# Fitting a nanobody to the strands and loops of a cold shock protein

A surface that mixes charged side chains, small nonpolar patches and exposed backbone poses a chemical problem. A binder must cover the nonpolar parts while offering something to the polar groups it takes away from water. The target here, a putative cold shock protein from Piroplasmida, presents such a surface, and the binder is a nanobody. Every structure and binding effect described here is computed, and none is measured.

Target sequence: MTRLNGVCKWFNNKKGYGFITLENGEDVFVHQSEIYADGFRSLHENEKVELEVIMDNNRKKAIHVTGPNGTHVTGTNSHYGRNDNDKFNDGYNRY

Starting nanobody: QVQLVESGGGLVQAGGSLRLSCAASGFNESERFMWWYRQAPGKEREWVAAILAQVNVIWYADSVKGRFTISRDNAKNTVYLQMNSLKPEDTAVYYCNVRPLISRGVDYQYWGQGTQVTVSA

Predicted structure:
């Protein structure tokens, strides 16, 4: 398994998943169950991580997600997210 | 409106050097994530280098590590790729890709049209 570098793009504490931008510019799905944390499994926006990628149901997904050099991730202090209002809805309304 | 212009490509002999530029206009953000990619004829596009200024990260693909250097000039809103010790296998069209800082929301990215680099044996 090839270890890759990445940064957390976003992570939703309430839903327990997010996305990581890899060194090659691809975004990959991450579920909290794959996060190596001391305590609450989460990622902080722009946090540096190391990971491996597998295919799961024709989708790439991150596994064995750690901080640099195999350390625990930093993550957030929230146990579960304030569900930030998911208001991508703006004047455009076209997604 | 956002525009990206790559420049600095050309024909060079193996062992030579070139400096590519990616000039960005129309961005209001001072921080952004930038990648250089390249694509040779008949091959898949591959990443070359990245500069993620907000997290103080610079990444290089293994094939260019130690030969290429990515840098940024904030005053000119320009990212450079200094390519030294060029090899024929570096021959490709080089593309700049820019992503503004992404919060939750609309995900977008911009591409330039590319600049040709040709390295003769």

Residues are numbered sequentially along each chain, without an antibody numbering scheme.

In the starting model, binder W35 in CDR1, framework residues Y37 and W47, and R99 in CDR3 meet the target stretch from T21 to G25. CDR2 lies against target N5 to V7, L22, E23, N46 and K48, while binder D107 in CDR3 pairs with target K9. Each variant is made from, and compared with, the best design so far, called the parent.

## CDR3 and the strand contacts of CDR2

What happens when I102→D puts an acid in CDR3?

Result: The variant ranks worse. Binder I102 only grazes target E45, and the aspartate finds no lasting partner. The nanobody shifts: its F33 gains contact with target T21 and its L52 moves from target V7 to N46, but its W35 and Y37 lose their hydrogen bonds to the target backbone at E23 and N24. Those losses may explain the decline.

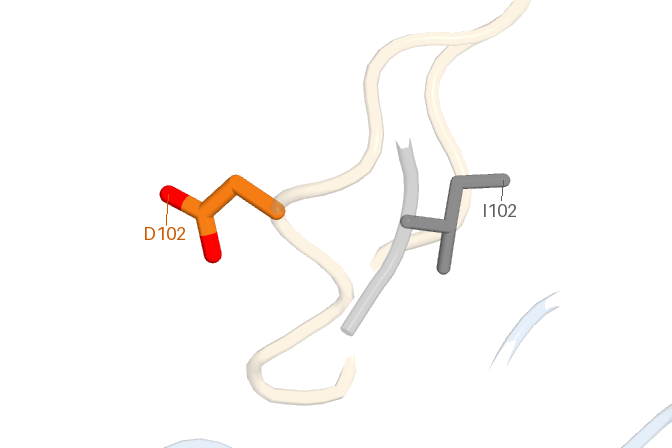
I102→D, with the old binder laid onto the new pose and no target residue near enough to draw; close-ups show old side chains in gray, new ones in orange and target residues in blue. Throughout, dashed lines are the polar contacts of just the one model drawn; the text goes by what most predictions agree on, which may be fewer bonds.

How do P100→V and R104→P fare together in CDR3?

Result: The variant scores about level with the parent, which stays. Binder position 100 has no steady target contact either way. P104 rests on target W10, which the arginine only brushed, and binder L101 gains contact with target K9. The added packing brings no net benefit.

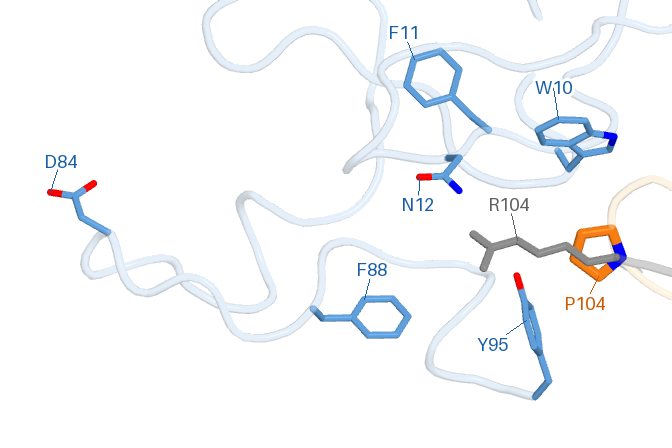
R104→P with target W10, F11, N12 and F88 among the residues drawn.

What follows from F33→Y in CDR1 with W59→R in CDR2?

Result: The pair is strongly disfavored by the calculation, and no reliable pose emerges. In the parent, binder F33 just reaches target V7 and N46, whereas W59 spreads across N5, G6, V7, L22 and E23. Trading that broad ring for a flexible, charged chain is the likelier cause, though neither edit is tested alone.

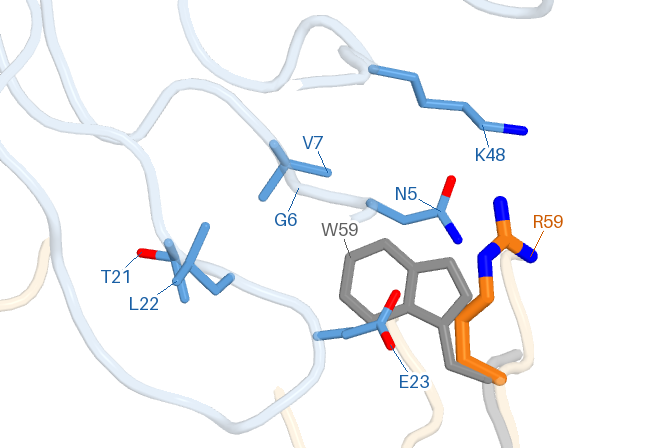
W59→R, laid onto the parent's pose, with target N5, G6, V7, L22 and E23.

What does V55→S do in CDR2?

Result: Binding is predicted to be much weaker. Binder V55 lies against target N46, and with serine the complex cannot be placed confidently. Although asparagine is polar, the position beside it appears to need nonpolar bulk, either to pack or to hold the loop's shape.

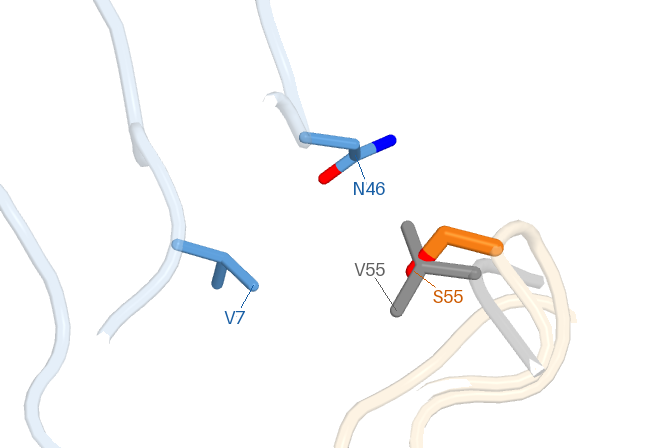
V55→S with target V7 and N46.

## CDR3 and CDR1 around target K9 and G25

How does CDR3 respond to S103→R with D107→S?

Result: This variant scores below the parent. Binder R103 barely reaches target E45, where the serine had no steady contact. S107 escapes the aspartate's like-charge neighbor, target D27, but gives up the salt bridge to K9 and only skims that lysine. Losing the bridge with little in return may be the cost.

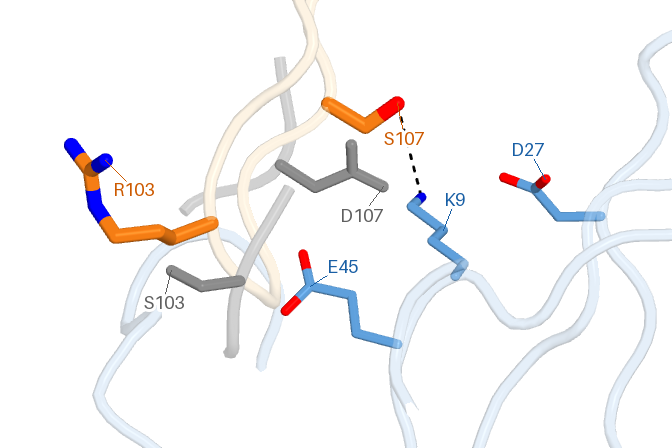
D107→S and S103→R with target K9, D27 and E45.

What comes of pairing F33→Q in CDR1 with R104→P in CDR3?

Result: The calculation disfavors the pair. Binder P104 again sits on target W10, while Q33 loses the phenylalanine's light touch on V7 and N46. The proline was tolerated alongside P100→V, which points toward the glutamine without isolating it.

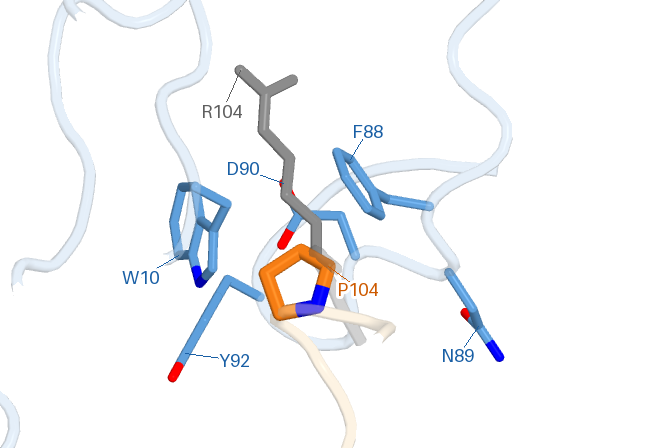
R104→P, with the old binder laid onto the new pose, and target W10, F88, N89, D90 and Y92.

What is the effect of F33→N in CDR1 with R99→Y in CDR3?

Result: The design ranks worse. Binder N33 holds no contact, and Y99 only brushes target G25 and D27, where the arginine packed on G25 and hydrogen-bonded to its backbone. The pose moves, giving binder W47 a bond to the target E23 backbone but pulling binder D107 away from target K9 and D27. Tyrosine seems a poor stand-in for arginine, though the asparagine may contribute.

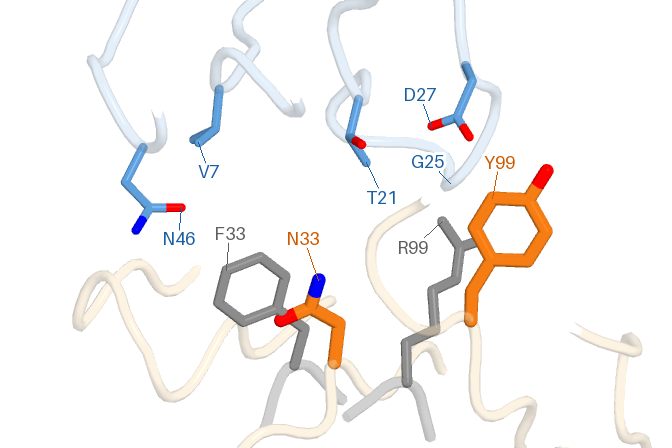
R99→Y and F33→N with target V7, T21, G25, D27 and N46.

How does I102→D behave alongside V106→F, also in CDR3?

Result: The variant is predicted to bind more weakly. Both new side chains merely graze target W10; before, binder I102 grazed target E45 and V106 had no steady partner. Binder F33 gains packing on target T21. These contacts explain little, but both variants carrying D102 fall behind.

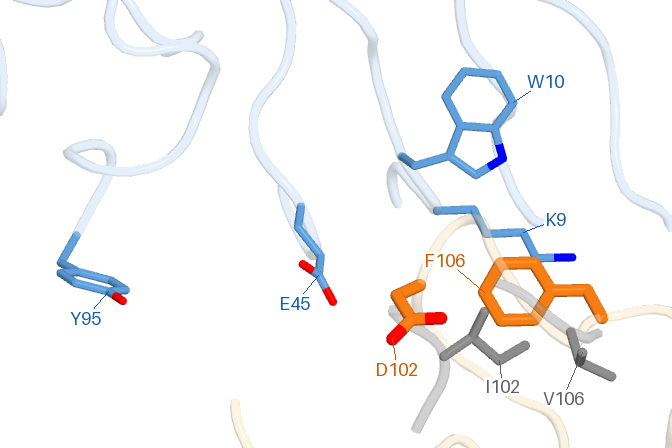
I102→D and V106→F with target K9, W10, E45 and Y95.

## Target V7 and the stretch from T21 to G25

What does L52→T change in CDR2?

Result: It scores far below the parent, with no dependable pose. Binder L52 packs on target V7, a natural pairing of nonpolar side chains. Threonine is shorter, partly polar and branched near the backbone, so it may fail to fill that space or to support the loop.

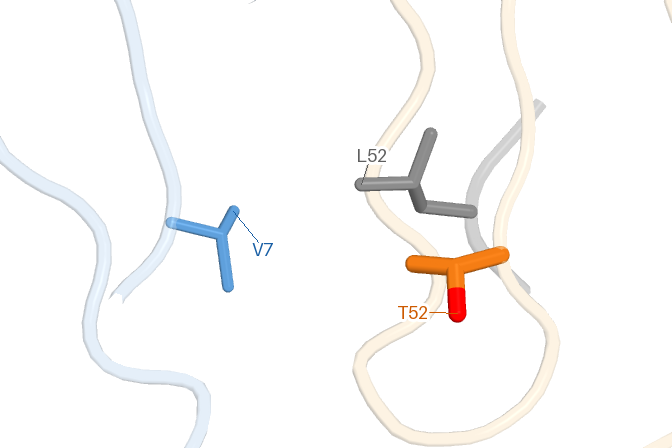
L52→T with target V7.

What happens with R99→F in CDR3?

Result: This single edit ranks far worse, and the model settles on no confident arrangement. Phenylalanine cannot donate the hydrogen bond that binder R99 makes to the target G25 backbone. Together with the tyrosine variant, this suggests that the spot needs arginine's reach and donor groups.

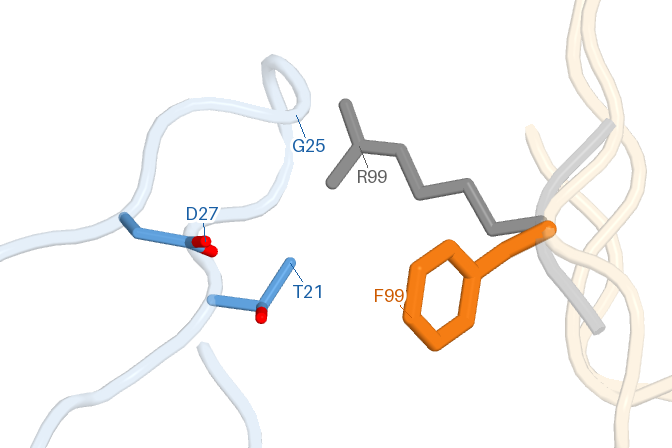
R99→F, laid onto the parent's pose, with target T21, G25 and D27.

How do W35→G in CDR1 and I102→P in CDR3 fare?

Result: Much weaker binding is predicted, and the pose becomes uncertain. Binder W35 covers target T21, N24 and G25 and hydrogen-bonds to the E23 backbone, none of which a glycine can replace. I102 has only a marginal contact with target E45, although proline could also distort CDR3.

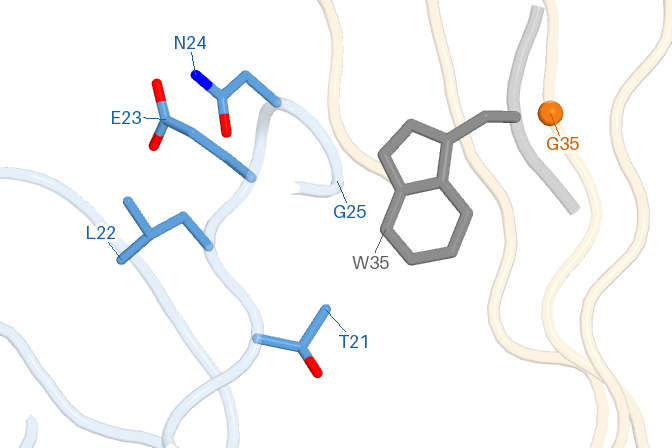
W35→G, laid onto the parent's pose, with target T21 through G25.

What follows from F33→R in CDR1 with L101→K in CDR3?

Result: The calculation favors this variant, and it becomes the parent. Binder R33 lightly touches target T21 instead of V7 and N46, position 101 has no steady contact before or after, and binder L52 loses its packing on target V7. The contacts do not explain the gain. Added positive charge might suit the site's acidic residues, but neither edit can be credited alone.

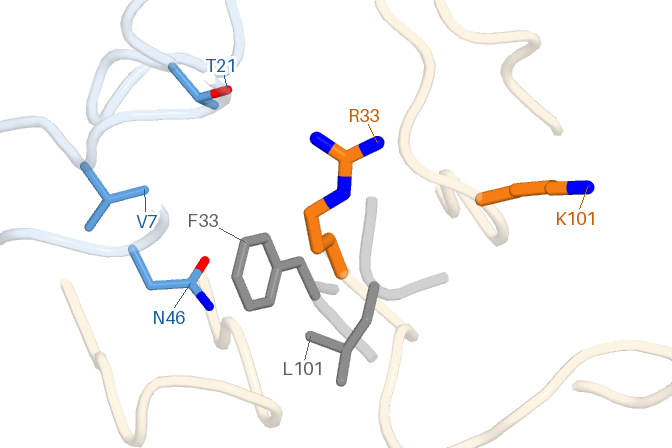
F33→R and L101→K with target V7, T21 and N46.

## CDR3 and the CDR1 and CDR2 contacts

What do S103→W and G105→I do at the tip of CDR3?

Result: They rank worse than the new parent. There, binder S103 skims target K9 and the backbone of G105 hydrogen-bonds to it. Neither larger residue keeps a target contact. Glycine allows backbone shapes that isoleucine resists, which may account for the lost bond.

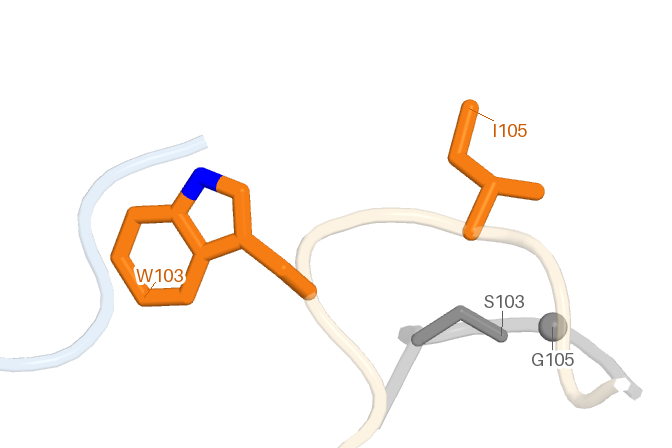
G105→I and S103→W, with the old binder laid onto the new pose and no target residue in range.

What is the outcome of R99→W with D107→Y in CDR3?

Result: The variant scores far below the parent and yields no trustworthy pose. It removes both binder R99, bonded to the target G25 backbone, and the salt bridge from binder D107 to target K9. Since R99→F was very costly alone, the ring at 99 could be enough, leaving the effect of Y107 unknown.

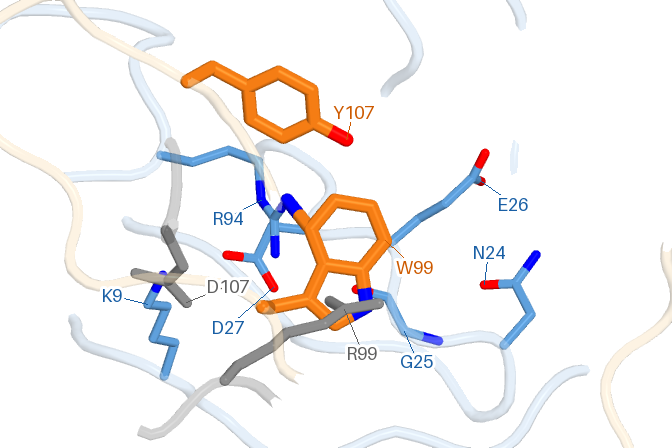
R99→W and D107→Y with target K9, N24, G25, E26, D27 and R94.

How does W35→D in CDR1 combine with V55→I in CDR2?

Result: The calculation strongly disfavors the combination and cannot place it reliably. Aspartate removes the binder tryptophan's cover over target T21, N24 and G25 and its bond to the E23 backbone, and brings negative charge near that glutamate. Isoleucine is a modest change from the valine beside target N46, so D35 is the likelier problem.

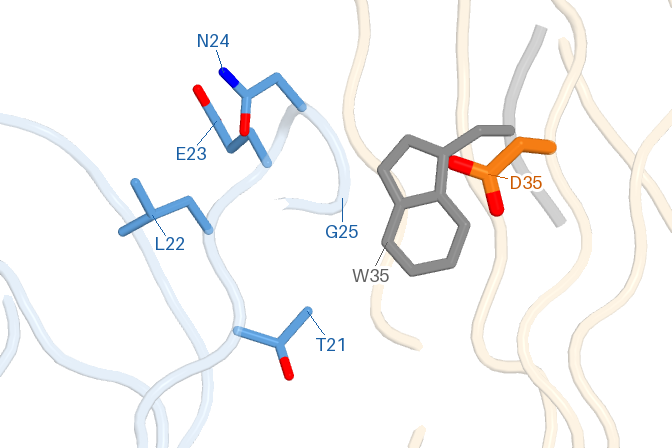
W35→D with target T21 through G25.

What does S103→Y do by itself in CDR3?

Result: The ranking is essentially unchanged, and the parent stays. The tyrosine gives up the serine's faint contact with target K9. Elsewhere, binder L52 regains target V7, Q54 hydrogen-bonds to target N46, and D107 packs on target K9, without net gain. A large ring is evidently tolerated at 103, which casts suspicion on G105→I in the earlier pair.

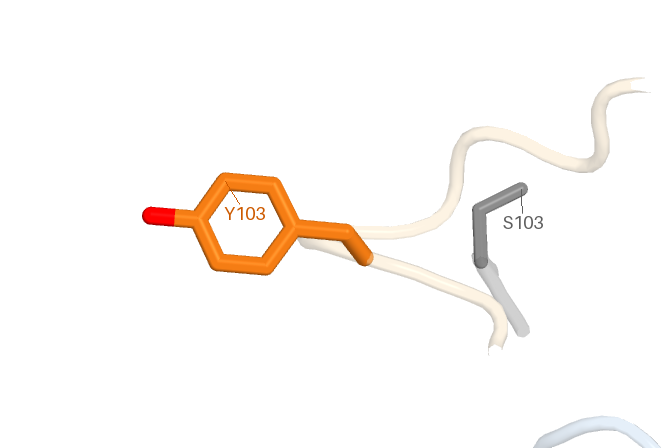
S103→Y, with the old binder laid onto the new pose and no target residue in range.

How does R104→P fare alone in this parent's CDR3?

Result: It is predicted to bind more weakly. Binder R104 now lies against target F88, and proline loses that contact without settling on W10 as it did before. The edit's effect seems to depend on how the rest of the loop sits.

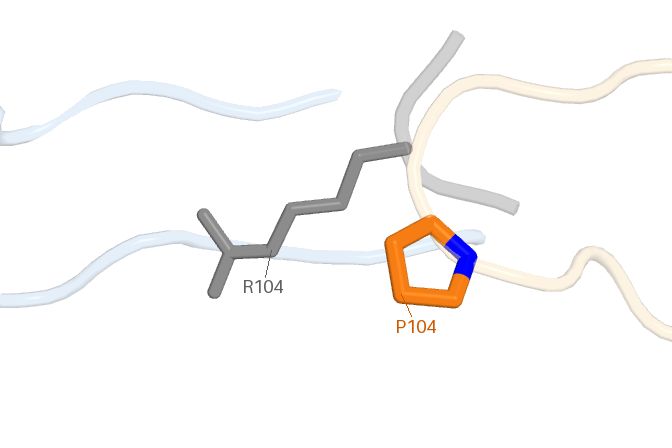
R104→P, with the old binder laid onto the new pose and no target residue in range.

## CDR1 and the contacts with target V7 and K9

What does M34→V change in CDR1?

Result: The variant ranks better and becomes the parent. Neither residue has a steady target contact, yet binder L52 regains packing on target V7 and binder D107 packs on target K9. Valine may adjust the nanobody's internal fit. The same contacts appeared with S103→Y to no benefit, so they are not a full explanation.

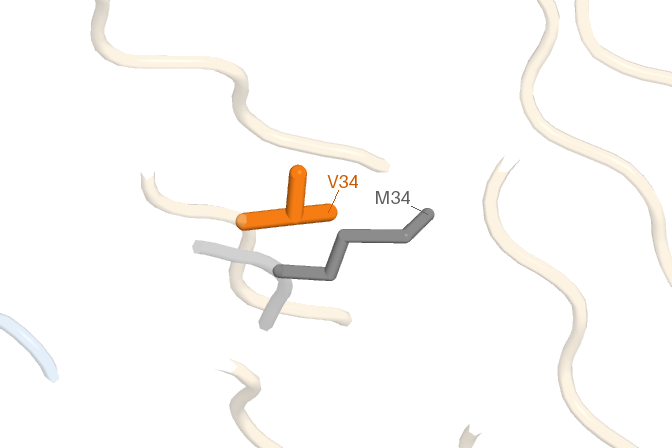
M34→V, with no target residue close enough to draw.

What comes of V55→I in CDR2 with D107→W in CDR3?

Result: The variant is predicted to bind more tightly, and both edits are kept. Binder I55 retains the valine's packing on target N46 and backbone hydrogen bond to K48, and also reaches V7. W107 still packs on target K9, giving up the salt bridge but removing the like-charge clash with D27. Unlike serine, its ring can presumably cover the lysine's hydrocarbon stem.

The pose shifts as well. Binder R33 hydrogen-bonds to target N46, K101 forms a salt bridge with target E45 and W59 gains packing on target L22, while binder I102 leaves target K9. Either edit, or both, could drive the improvement.

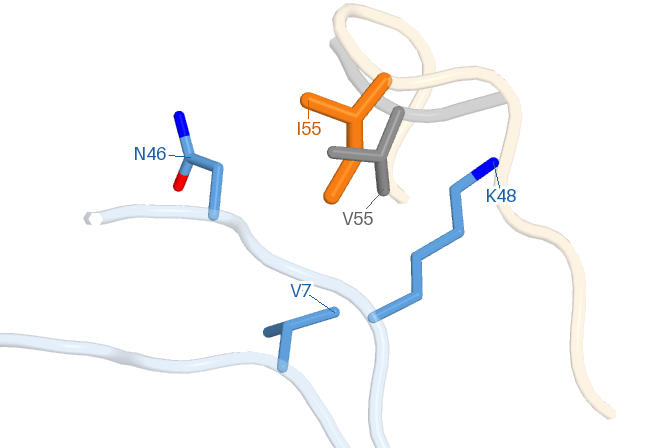
V55→I with target V7, N46 and K48.

## The whole interface

This last variant is the best overall, carrying F33→R, M34→V, V55→I, L101→K and D107→W. It ranks far better than the starting nanobody, and its interface is predicted with confidence.

Final nanobody: QVQLVESGGGLVQAGGSLRLSCAASGFNESERRVWWYRQAPGKEREWVAAILAQINVIWYADSVKGRFTISRDNAKNTVYLQMNSLKPEDTAVYYCNVRPKISRGVWYQYWGQGTQVTVSA

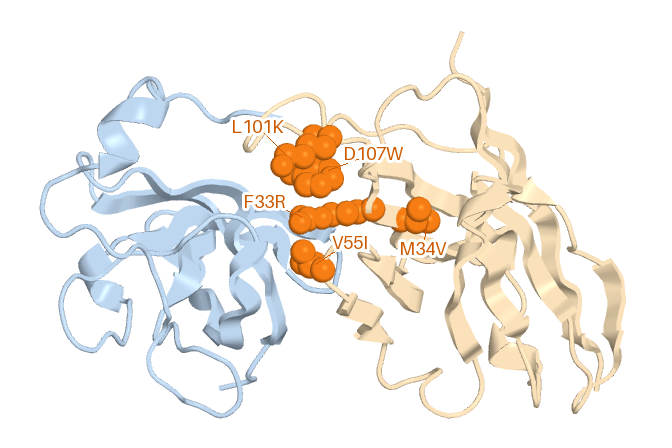
The final complex, with the target in pale blue, the binder in pale orange and side chains that differ from the start as orange spheres.

The predictions favor a binder that reads the target's backbone from E23 to G25. Binder W35, Y37, W47 and R99 supply the hydrogen bonds, with the tryptophans and arginine also packing on that stretch. Around target V7, N46 and K48, they favor substantial nonpolar side chains: binder L52, I55, V57 and the broad ring of W59. Y37, W47 and V57 are never varied, so their case rests on contacts alone.

At the edges, the favored design has hydrogen-bonding R33 by target N46, positive K101 and R104 paired with target E45, and aromatic W107 against target K9, with valine at binder position 34 away from the contact surface.

The calculations argue against a ring at binder position 99, small polar residues at 52 or 55, acid at 102 and, once R33 and K101 are present, proline at 104. Replacing W35, W59 or G105 also looks costly, though each is tested only alongside another edit.